A lone tryptophan lay among the leucines, prolines and charged residues of a site built mostly from helices and loops. The site belonged to the target, a C-type lectin domain-containing protein from Osteoglossocephalai, and the binder was a helical minibinder of 80 residues.

Target sequence: MSAEVAEDHAHNPSFILSFFIVAADRSCEMCPVGWRLFSSRCYFFSASEGTRRKSWPDARADCVDRGADLVEVESKEKQIRLELLKALDLRDPHVWHLTGFWMGLRDIHTEGVWKWLNGTELTVGYWMDGEPNDQYSTEDCAATYLKPNPLKSWNDAPCSTKLYWICEKGQKKP

Starting binder sequence: MSGLTRKQLRDMFAVFRYNGDILLEENPSPAFDALRERHEAIVAEFEQAEANGASEEELEAIVQRQKALLREILALEESQ

Modelled complex:
């Protein structure tokens, strides 16, 4: 290779792509054991053996301890896949009110205004019919439950309620 | 899983059928053909059992096999 080729590598878009490819290879290989991979992100469903239900703040702390945060649901496709994975994770689905999983969505600053943990306001939710119905509650959090229609599965609950939860994080970056 | 009602079993079946249909449609390659055939067979089995008045225990056994099959489909998809 001539010196001209070496200099072209330093200023060539392919050099930038090569650096990006190496970084992507390290970050794309796997999720931690027990986590599920979907659309280049990793998800933890807490209803594994021995896992106790937690309040919303305690569930969030558990996600943070794992290098993650509570799940955010930004698309219909993500909602559908998470509902399948949740259903597969549950040991005892026949008691529906015990099938709740906390999400990173809450109504704590302005009544009736739901916000994701990244600060974005909820516009379209996948609520059960008639939910959320307590417009006077000031500290409600959102959970998703096992329902036949995965697009009508959310309900609000006091953030102190003990439920399962879903954590989300990106694949590890180099 | 004792104590599940027919409605609960039908609801679980619907969730797993819906997701199996999507997963298999998204994966048209021949590697999934055996799983596709098993999925279709389990769906037909549940519908026939319910129409024939099968017990909740029998219906639950079918739903548990459906759940296990979905895990196999997901595992194959993740290995691709």
């Amino acid at each position: 290779m001539s010196a001209e080729v070496a200099e072209d590598h330093a200023h060539n878009p392919s050099f930038i792509l090569s650096f990006f490819i190496v970084a992507a290879d390290r970050s794309c290989e796997m999720c931690p054991v027990g986590w599920r991979l979907f659309s280049s992100r990793c998800y933890f469903f807490s209803a594994s053996e021995g896992t106790r239900r937690k309040s919303w703040p305690d569930a969030r702390a558990d996600c943070v301890d794992r290098g993650a945060d509570l799940v955010e649901v930004e698309s219909k496709e993500k909602q559908i896949r998470l509902e399948l994975l949740k259903a597969l994770d549950l040991r005892d689905p026949h008691v529906w009110h015990l099938t709740g999983f906390w999400m990173g969505l809450r109504d704590i600053h302005t009544e009736g205004v739901w916000k994701w943990l990244n600060g974005t306001e909820l516009t379209v939710g996948y609520w059960m019919d008639g939910e959320p119905n307590d417009q006077y509650s000031t500290e409600d959090c959102a959970a998703t439950y096992l329902k036949p229609n995965p697009l009508k599965s959310w309900n609000d609950a006091p953030c102190s309620t003990k439920l399962y939860w879903i954590c989300e994080k990106g694949q590890k970056k180099p | 899983m004792s104590g599940l009602t027919r409605k609960q079993l039908r609801d679980m079946f619907a969730v797993f059928r819906y997701n199996g249909d999507i997963l298999l449609e998204e994966n048209p390659s021949p590697a999934f053909d055996a799983l596709r055939e098993r999925h279709e067979a389990i769906v037909a089995e549940f519908e026939q059992a319910e129409a024939n008045g099968a017990s909740e225990e029998e219906l639950e056994a079918i739903v548990q096999r459906q759940k296990a099959l979905l895990r196999e489909i997901l595992a194959l998809e993740e290995s691709q």

All structures and outcomes here were predicted by computer rather than measured, so real binding may differ. Each variant was made from the best design so far, the incumbent, and compared with it. At the start, the binder met the target through its first and third helices.

The first variant changed Leu23 to Ile in the binder's first helix, where the leucine rested against the target's Leu84. It ranked about the same, and the starting design stayed. The isoleucine leaned on target Arg81 instead, while binder Val15 shifted from target Pro148 to Trp96. These similarly sized hydrophobic side chains seemed interchangeable here.

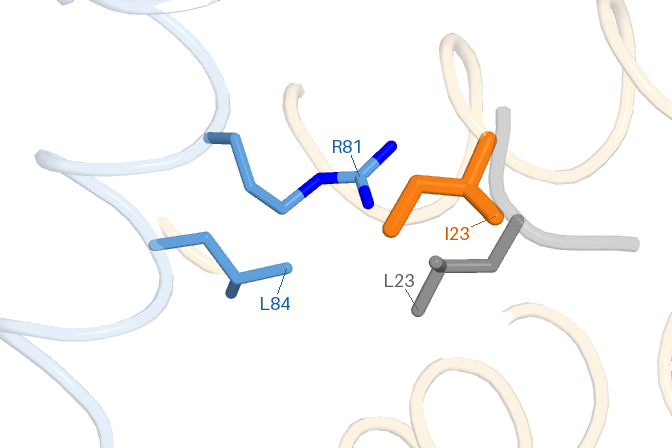
Binder Leu23 to Ile beside target Arg81 and Leu84, with the old side chain gray, the new one orange and target residues blue. These views use one predicted model apiece and draw its polar contacts as dashes; only those that persist from model to model count as bonds in the text.

Next came Ile22 to Leu in the first helix and Arg71 to Lys in the third. Ile22 grazed target Ile80, while Arg71 lay against target Leu88 and hydrogen-bonded to its backbone. Predicted binding hardly moved, and neither mutation was kept. The leucine settled onto Ile80, and the lysine touched Leu88 without the hydrogen bond, so small gains and losses may have cancelled.

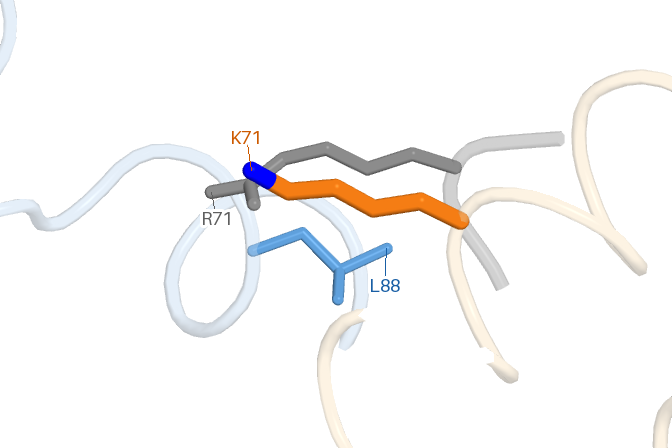
Binder Arg71 to Lys beside target Leu88.

Phe16 to Val was paired with Leu70 to Tyr. From the first helix, Phe16 covered target Ala87 and Leu88; from the third, Leu70 only brushed target Leu84 and Leu88. The variant ranked level with the incumbent and was set aside. The valine scarcely reached Leu88, but the tyrosine now lay against it, perhaps replacing the lost ring.

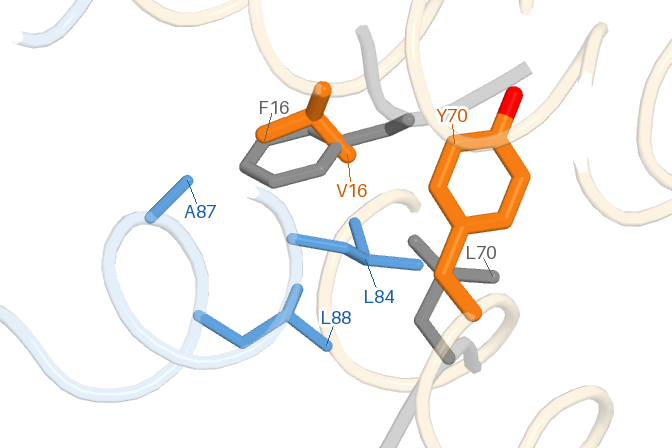
Binder Phe16 to Val and Leu70 to Tyr near target Leu84, Ala87 and Leu88.

Lys67 to Arg altered a third-helix residue that touched target Leu88 and hydrogen-bonded to the backbone of target Leu90. The ranking was essentially unchanged, so lysine stayed. Arginine, also a long, positive hydrogen-bond donor, preserved the backbone bond, though not the Leu88 contact.

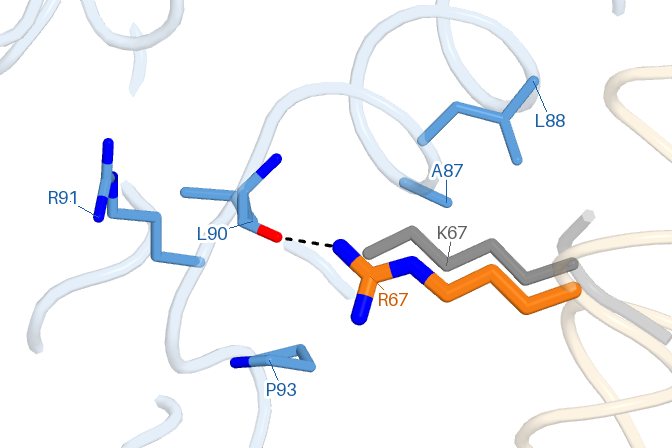
Binder Lys67 to Arg near target Ala87, Leu88, Leu90, Arg91 and Pro93.

Early in the first helix, Gln8 to Glu replaced a side chain that rested on target His94 and hydrogen-bonded to its backbone. This left predicted binding about where it was, and the mutation was dropped. The glutamate made only glancing contact with His94, which suggested that the bond contributed little.

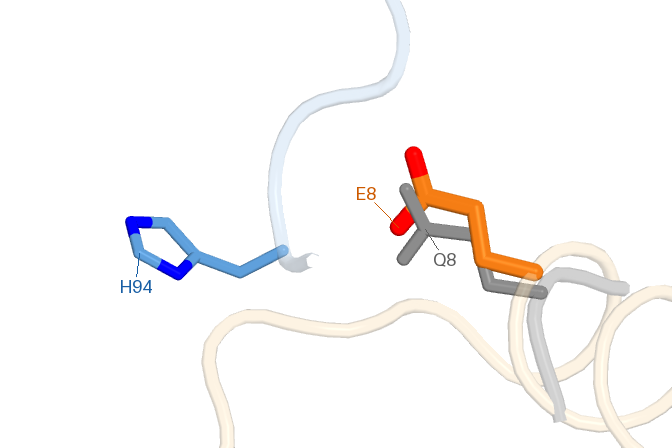
Binder Gln8 to Glu beside target His94.

Asn19 to Lys placed a positive charge midway along the first helix, where the asparagine touched target Leu84. The variant ranked worse and was discarded. It could not be placed reliably on the target, so its contacts were unknown. One plausible cost was bringing a charge against a hydrophobic surface.

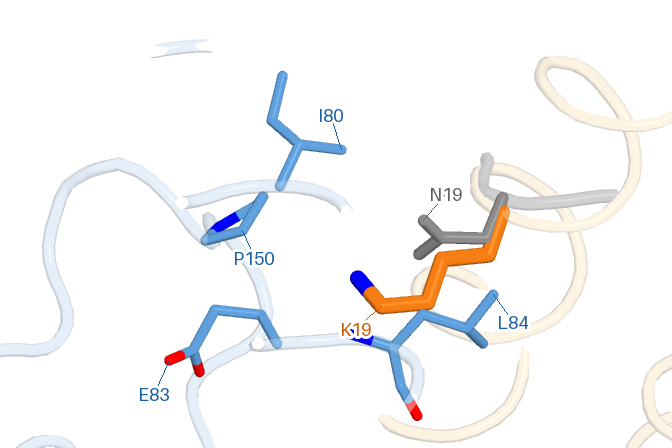
Binder Asn19 to Lys, overlaid on the earlier design's pose, near target Ile80, Glu83, Leu84 and Pro150.

The following variant combined Phe16 to Leu with Asn19 to Ile. The phenylalanine had contacted target Ala87 and Leu88, and the asparagine target Leu84. Together the mutations were predicted to boost binding greatly, and this variant became the incumbent.

Ile19 nestled against Ile80, Glu83 and Leu84 on a target helix, whereas Leu16 only skimmed target Ala87. Binder Tyr18 also gained contact with target Asn149, and binder Leu70 with target Leu84. Replacing a polar amide with hydrocarbon probably suited this greasy patch, since a buried amide gives up its bonds to water. Neither mutation was tried alone, however, so the credit belonged to the pair.

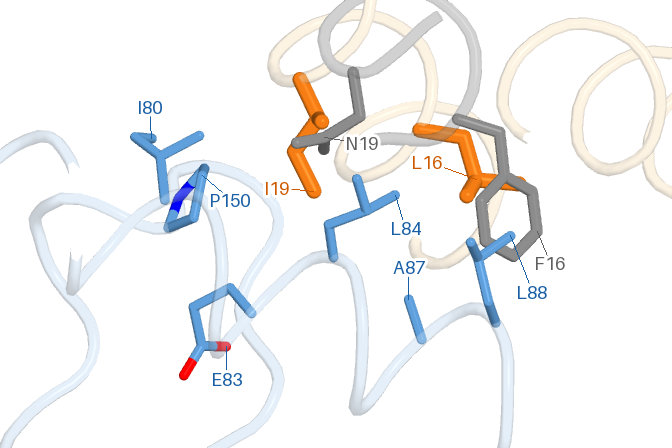
Binder Asn19 to Ile and Phe16 to Leu near target Ile80, Glu83, Leu84, Ala87, Leu88 and Pro150.

Met12 to Phe and Val15 to Asp came next, both in the first helix. In the incumbent, Met12 touched the site's tryptophan, Trp96, and Val15 met the target loop at Leu146, Lys147 and Pro148. The pair ranked far worse and was rejected. No trustworthy arrangement of the complex emerged. Burying aspartate against the loop may have been costly, although crowding by the new ring could not be excluded.

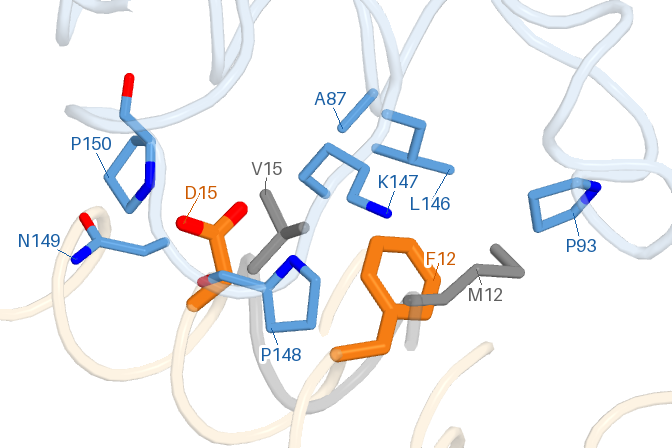
Binder Val15 to Asp and Met12 to Phe near target Ala87, Pro93 and the loop from Leu146 to Pro150.

Leu23 to Ala shortened a binder side chain that by now lay against target Arg81. The mutation was predicted to diminish binding, and leucine stayed. Alanine held no consistent contact, and binder Glu26 came near the like-charged Glu77 of the target. Since isoleucine had been tolerated, the position apparently needed enough bulk to reach across the interface.

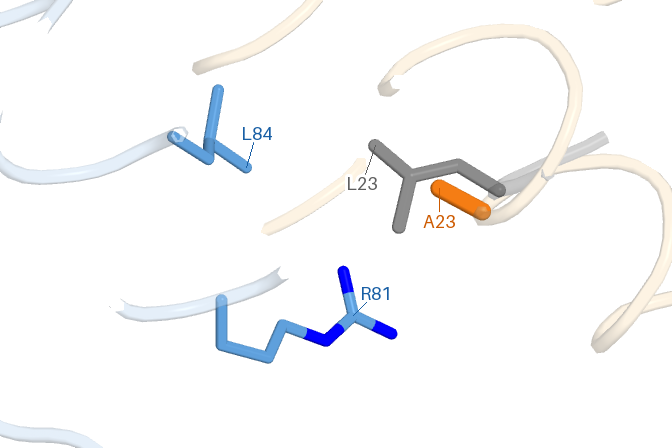
Binder Leu23 to Ala beside target Arg81 and Leu84.

Gln8 to Glu then recurred in the newer background, where the glutamine touched and hydrogen-bonded to target His97. Again the ranking held steady, and the incumbent remained. The glutamate merely grazed target His94, and a few contacts shifted elsewhere. Neither of the glutamine's modelled hydrogen bonds therefore looked essential.

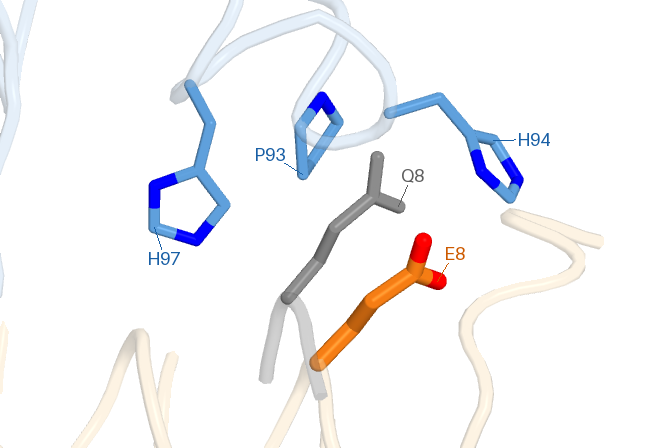
Binder Gln8 to Glu near target Pro93, His94 and His97.

Ile22 to Glu put an acid at a first-helix position that rested on target Ile80. This variant ranked better and took over as the incumbent. Glu22 retained the Ile80 contact and added a salt bridge, a pairing of opposite charges, with target Lys76. Glutamate probably fitted because its carbon stem could lie on the isoleucine while its tip reached the lysine. Among other shifts, binder Leu23 gained target Ile80, and binder Arg71 lost its hydrogen bond to target Leu88.

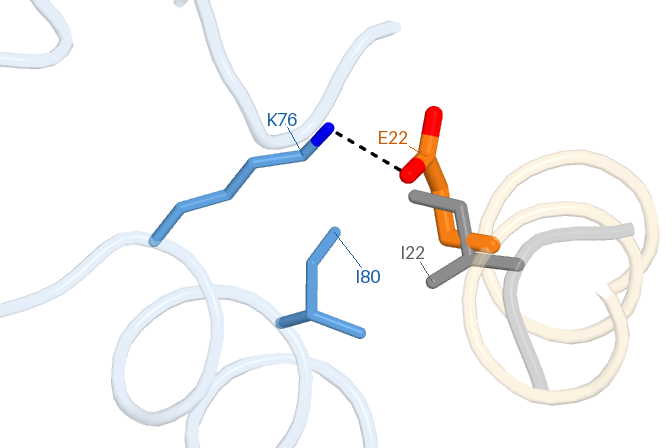
Binder Ile22 to Glu beside target Lys76 and Ile80.

In the binder's third helix, Glu77 to Tyr replaced a salt-bridge partner of target Arg81. Predicted binding fell sharply, so the glutamate was retained. The tyrosine hardly reached Arg81, and several first-helix contacts slipped, including that of binder Tyr18 with target Asn149. A neutral ring seemed a poor substitute for the charge pair.

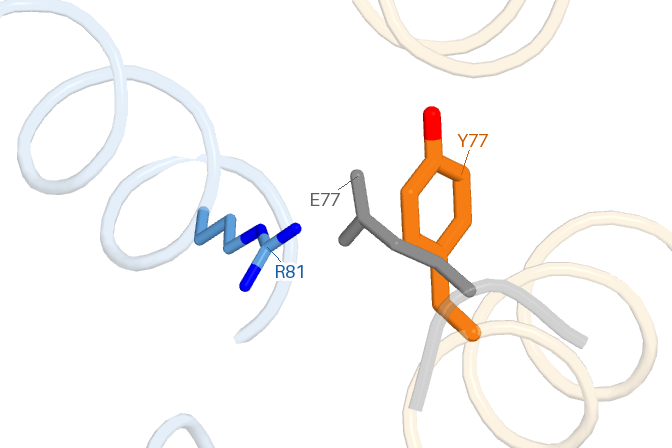
Binder Glu77 to Tyr beside target Arg81.

Lys67 to Phe changed the binder lysine lying against target Leu88. The variant ranked far worse and was not kept. The ring touched both Ala87 and Leu88 of the target, while binder Glu78 lost a hydrogen bond to the backbone of target Ser39. These contacts did not readily explain so large a drop, though the earlier tolerance of arginine hinted at a preference for a flexible, positive side chain.

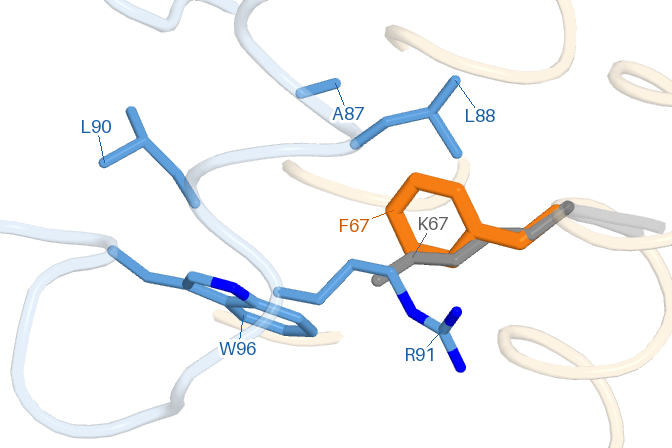
Binder Lys67 to Phe near target Ala87, Leu88, Leu90, Arg91 and Trp96.

Glu22 to Gln swapped acid for amide at the binder residue that paired with target Lys76 and touched target Ile80. It was predicted to diminish binding markedly, and Glu22 stayed. Glutamine kept the Ile80 contact but formed no salt bridge, and binder Tyr18, Leu23 and Glu78 also lost contacts. Because the two side chains were so alike in shape, the comparison pointed to charge as the glutamate's main contribution.

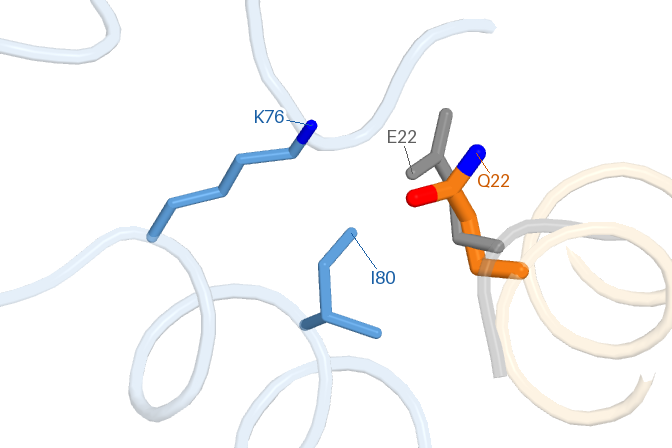
Binder Glu22 to Gln beside target Lys76 and Ile80.

Val15 to Phe enlarged a first-helix residue that now touched target Trp96 and Pro148. The variant ranked far better and became the incumbent.

Phe15 reached the target's helical residues Glu83, Ala87 and Trp96 and its loop residues Leu146, Lys147, Pro148 and Pro150. Its backbone also hydrogen-bonded to that of Pro148. Nearby, binder Ile19 traded target Glu83 for Ile80 and Pro150, while binder Leu74 gained target Leu85. The ring probably filled a hollow between helix and loop that valine had left partly empty. As the only mutation, it could take the credit, and its hydrophobic surroundings were consistent with the poor showing of the aspartate variant.

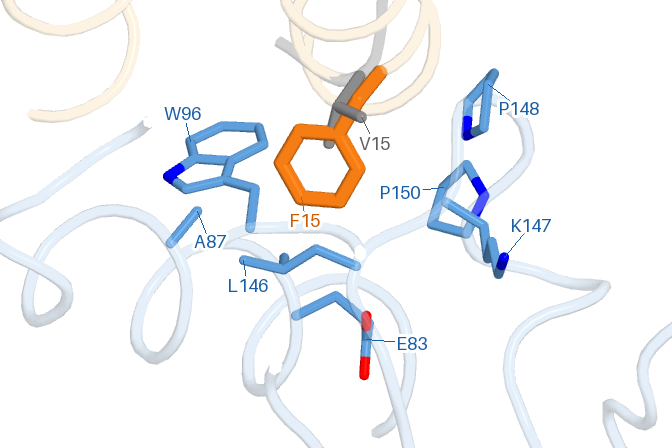
Binder Val15 to Phe among target Glu83, Ala87, Trp96, Leu146, Lys147, Pro148 and Pro150.

Tyr18 to His and Ile19 to Phe changed neighbors in the first helix. Tyr18 lay along target Asn149, Pro150 and Leu151, and Ile19 against target Ile80, Leu84 and Pro150. The pair was predicted to diminish binding severely and was dropped. The binder's placement became too uncertain to read contacts from. A second ring beside Phe15 may have overcrowded the space, or histidine may have covered the loop less well.

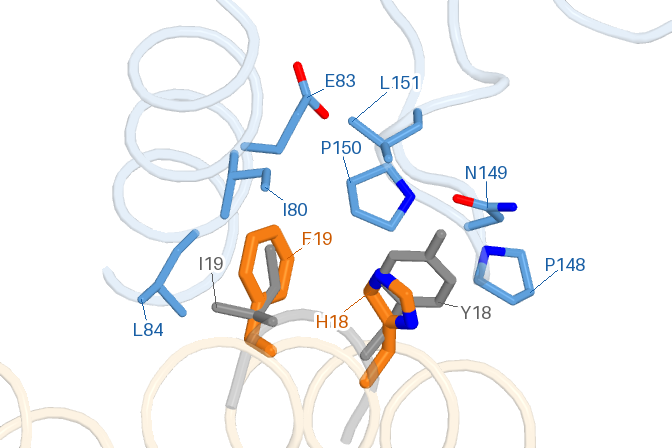
Binder Ile19 to Phe and Tyr18 to His near target Ile80, Glu83, Leu84 and the loop from Pro148 to Leu151.

Glu77 to Met and Glu78 to Arg altered adjacent acids in the binder's third helix. The former paired with target Arg81, while the latter lightly brushed target Leu37, Phe38 and Ser39. This variant ranked worse, leaving the incumbent in place. The arginine hydrogen-bonded to the backbone of Leu37, but the methionine scarcely met Arg81. Loss of the salt bridge was a likely cause, though the two effects could not be separated.

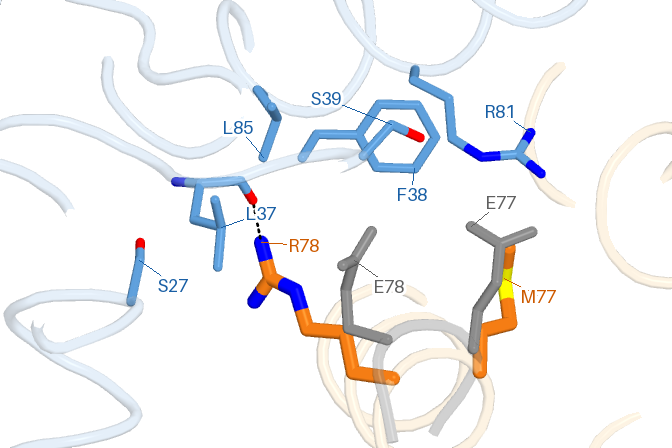
Binder Glu78 to Arg and Glu77 to Met near target Leu37, Phe38, Ser39, Arg81 and Leu85.

Binder Glu22 to Leu was combined with Glu77 to Tyr, replacing the partners of target Lys76 and Arg81, respectively. The result ranked far worse, and neither mutation was adopted. The leucine rested on target Ile80 and the tyrosine on Arg81, but both original salt bridges were gone, as were the contacts of binder Leu23. Binder Glu78 formed its own bridge to Arg81, apparently without making up the loss.

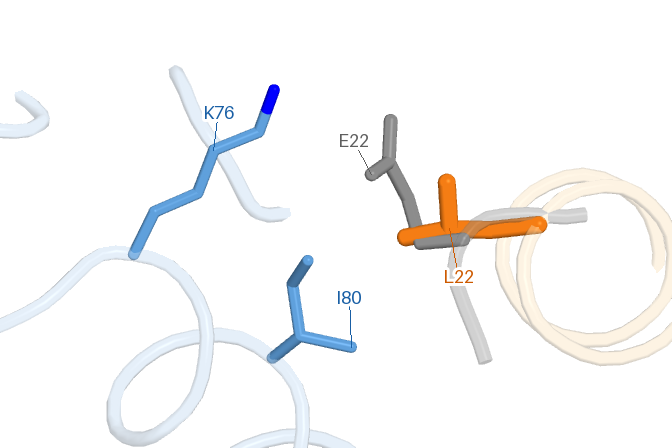
Binder Glu22 to Leu beside target Lys76 and Ile80.

The best design overall thus carried Val15 to Phe, Phe16 to Leu, Asn19 to Ile and Ile22 to Glu. It ranked far better than the start, and its interface was predicted with confidence.

Final binder sequence: MSGLTRKQLRDMFAFLRYIGDELLEENPSPAFDALRERHEAIVAEFEQAEANGASEEELEAIVQRQKALLREILALEESQ

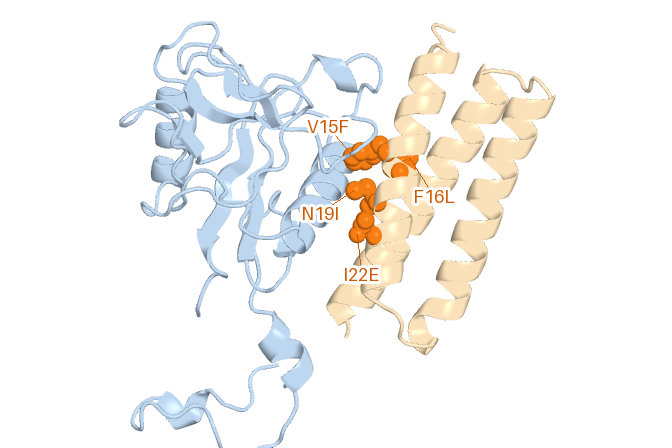
The whole final complex, with the target pale blue, the binder pale orange and side chains that differ from the start as orange spheres.

Against this target, the predictions favored a hydrophobic center on the binder's first helix. That meant phenylalanine at position 15, between target Trp96 and the loop around Pro148, and isoleucine at 19, introduced together with Leu16, against target Ile80 and Leu84. Binder Tyr18 covered the loop, and position 23 did best with a side chain about the size of leucine. Around that center, the predictions favored glutamates at binder positions 22 and 77, facing target Lys76 and Arg81, and lysine or arginine at binder position 67. Binder position 8 accepted either glutamine or glutamate.

The predictions disfavored removing either of those salt-bridging acids, trimming position 23 to alanine, and placing lysine at 19 or phenylalanine at 67. Aspartate at 15 and phenylalanine at 19 also looked worth avoiding, although each was seen only alongside another mutation.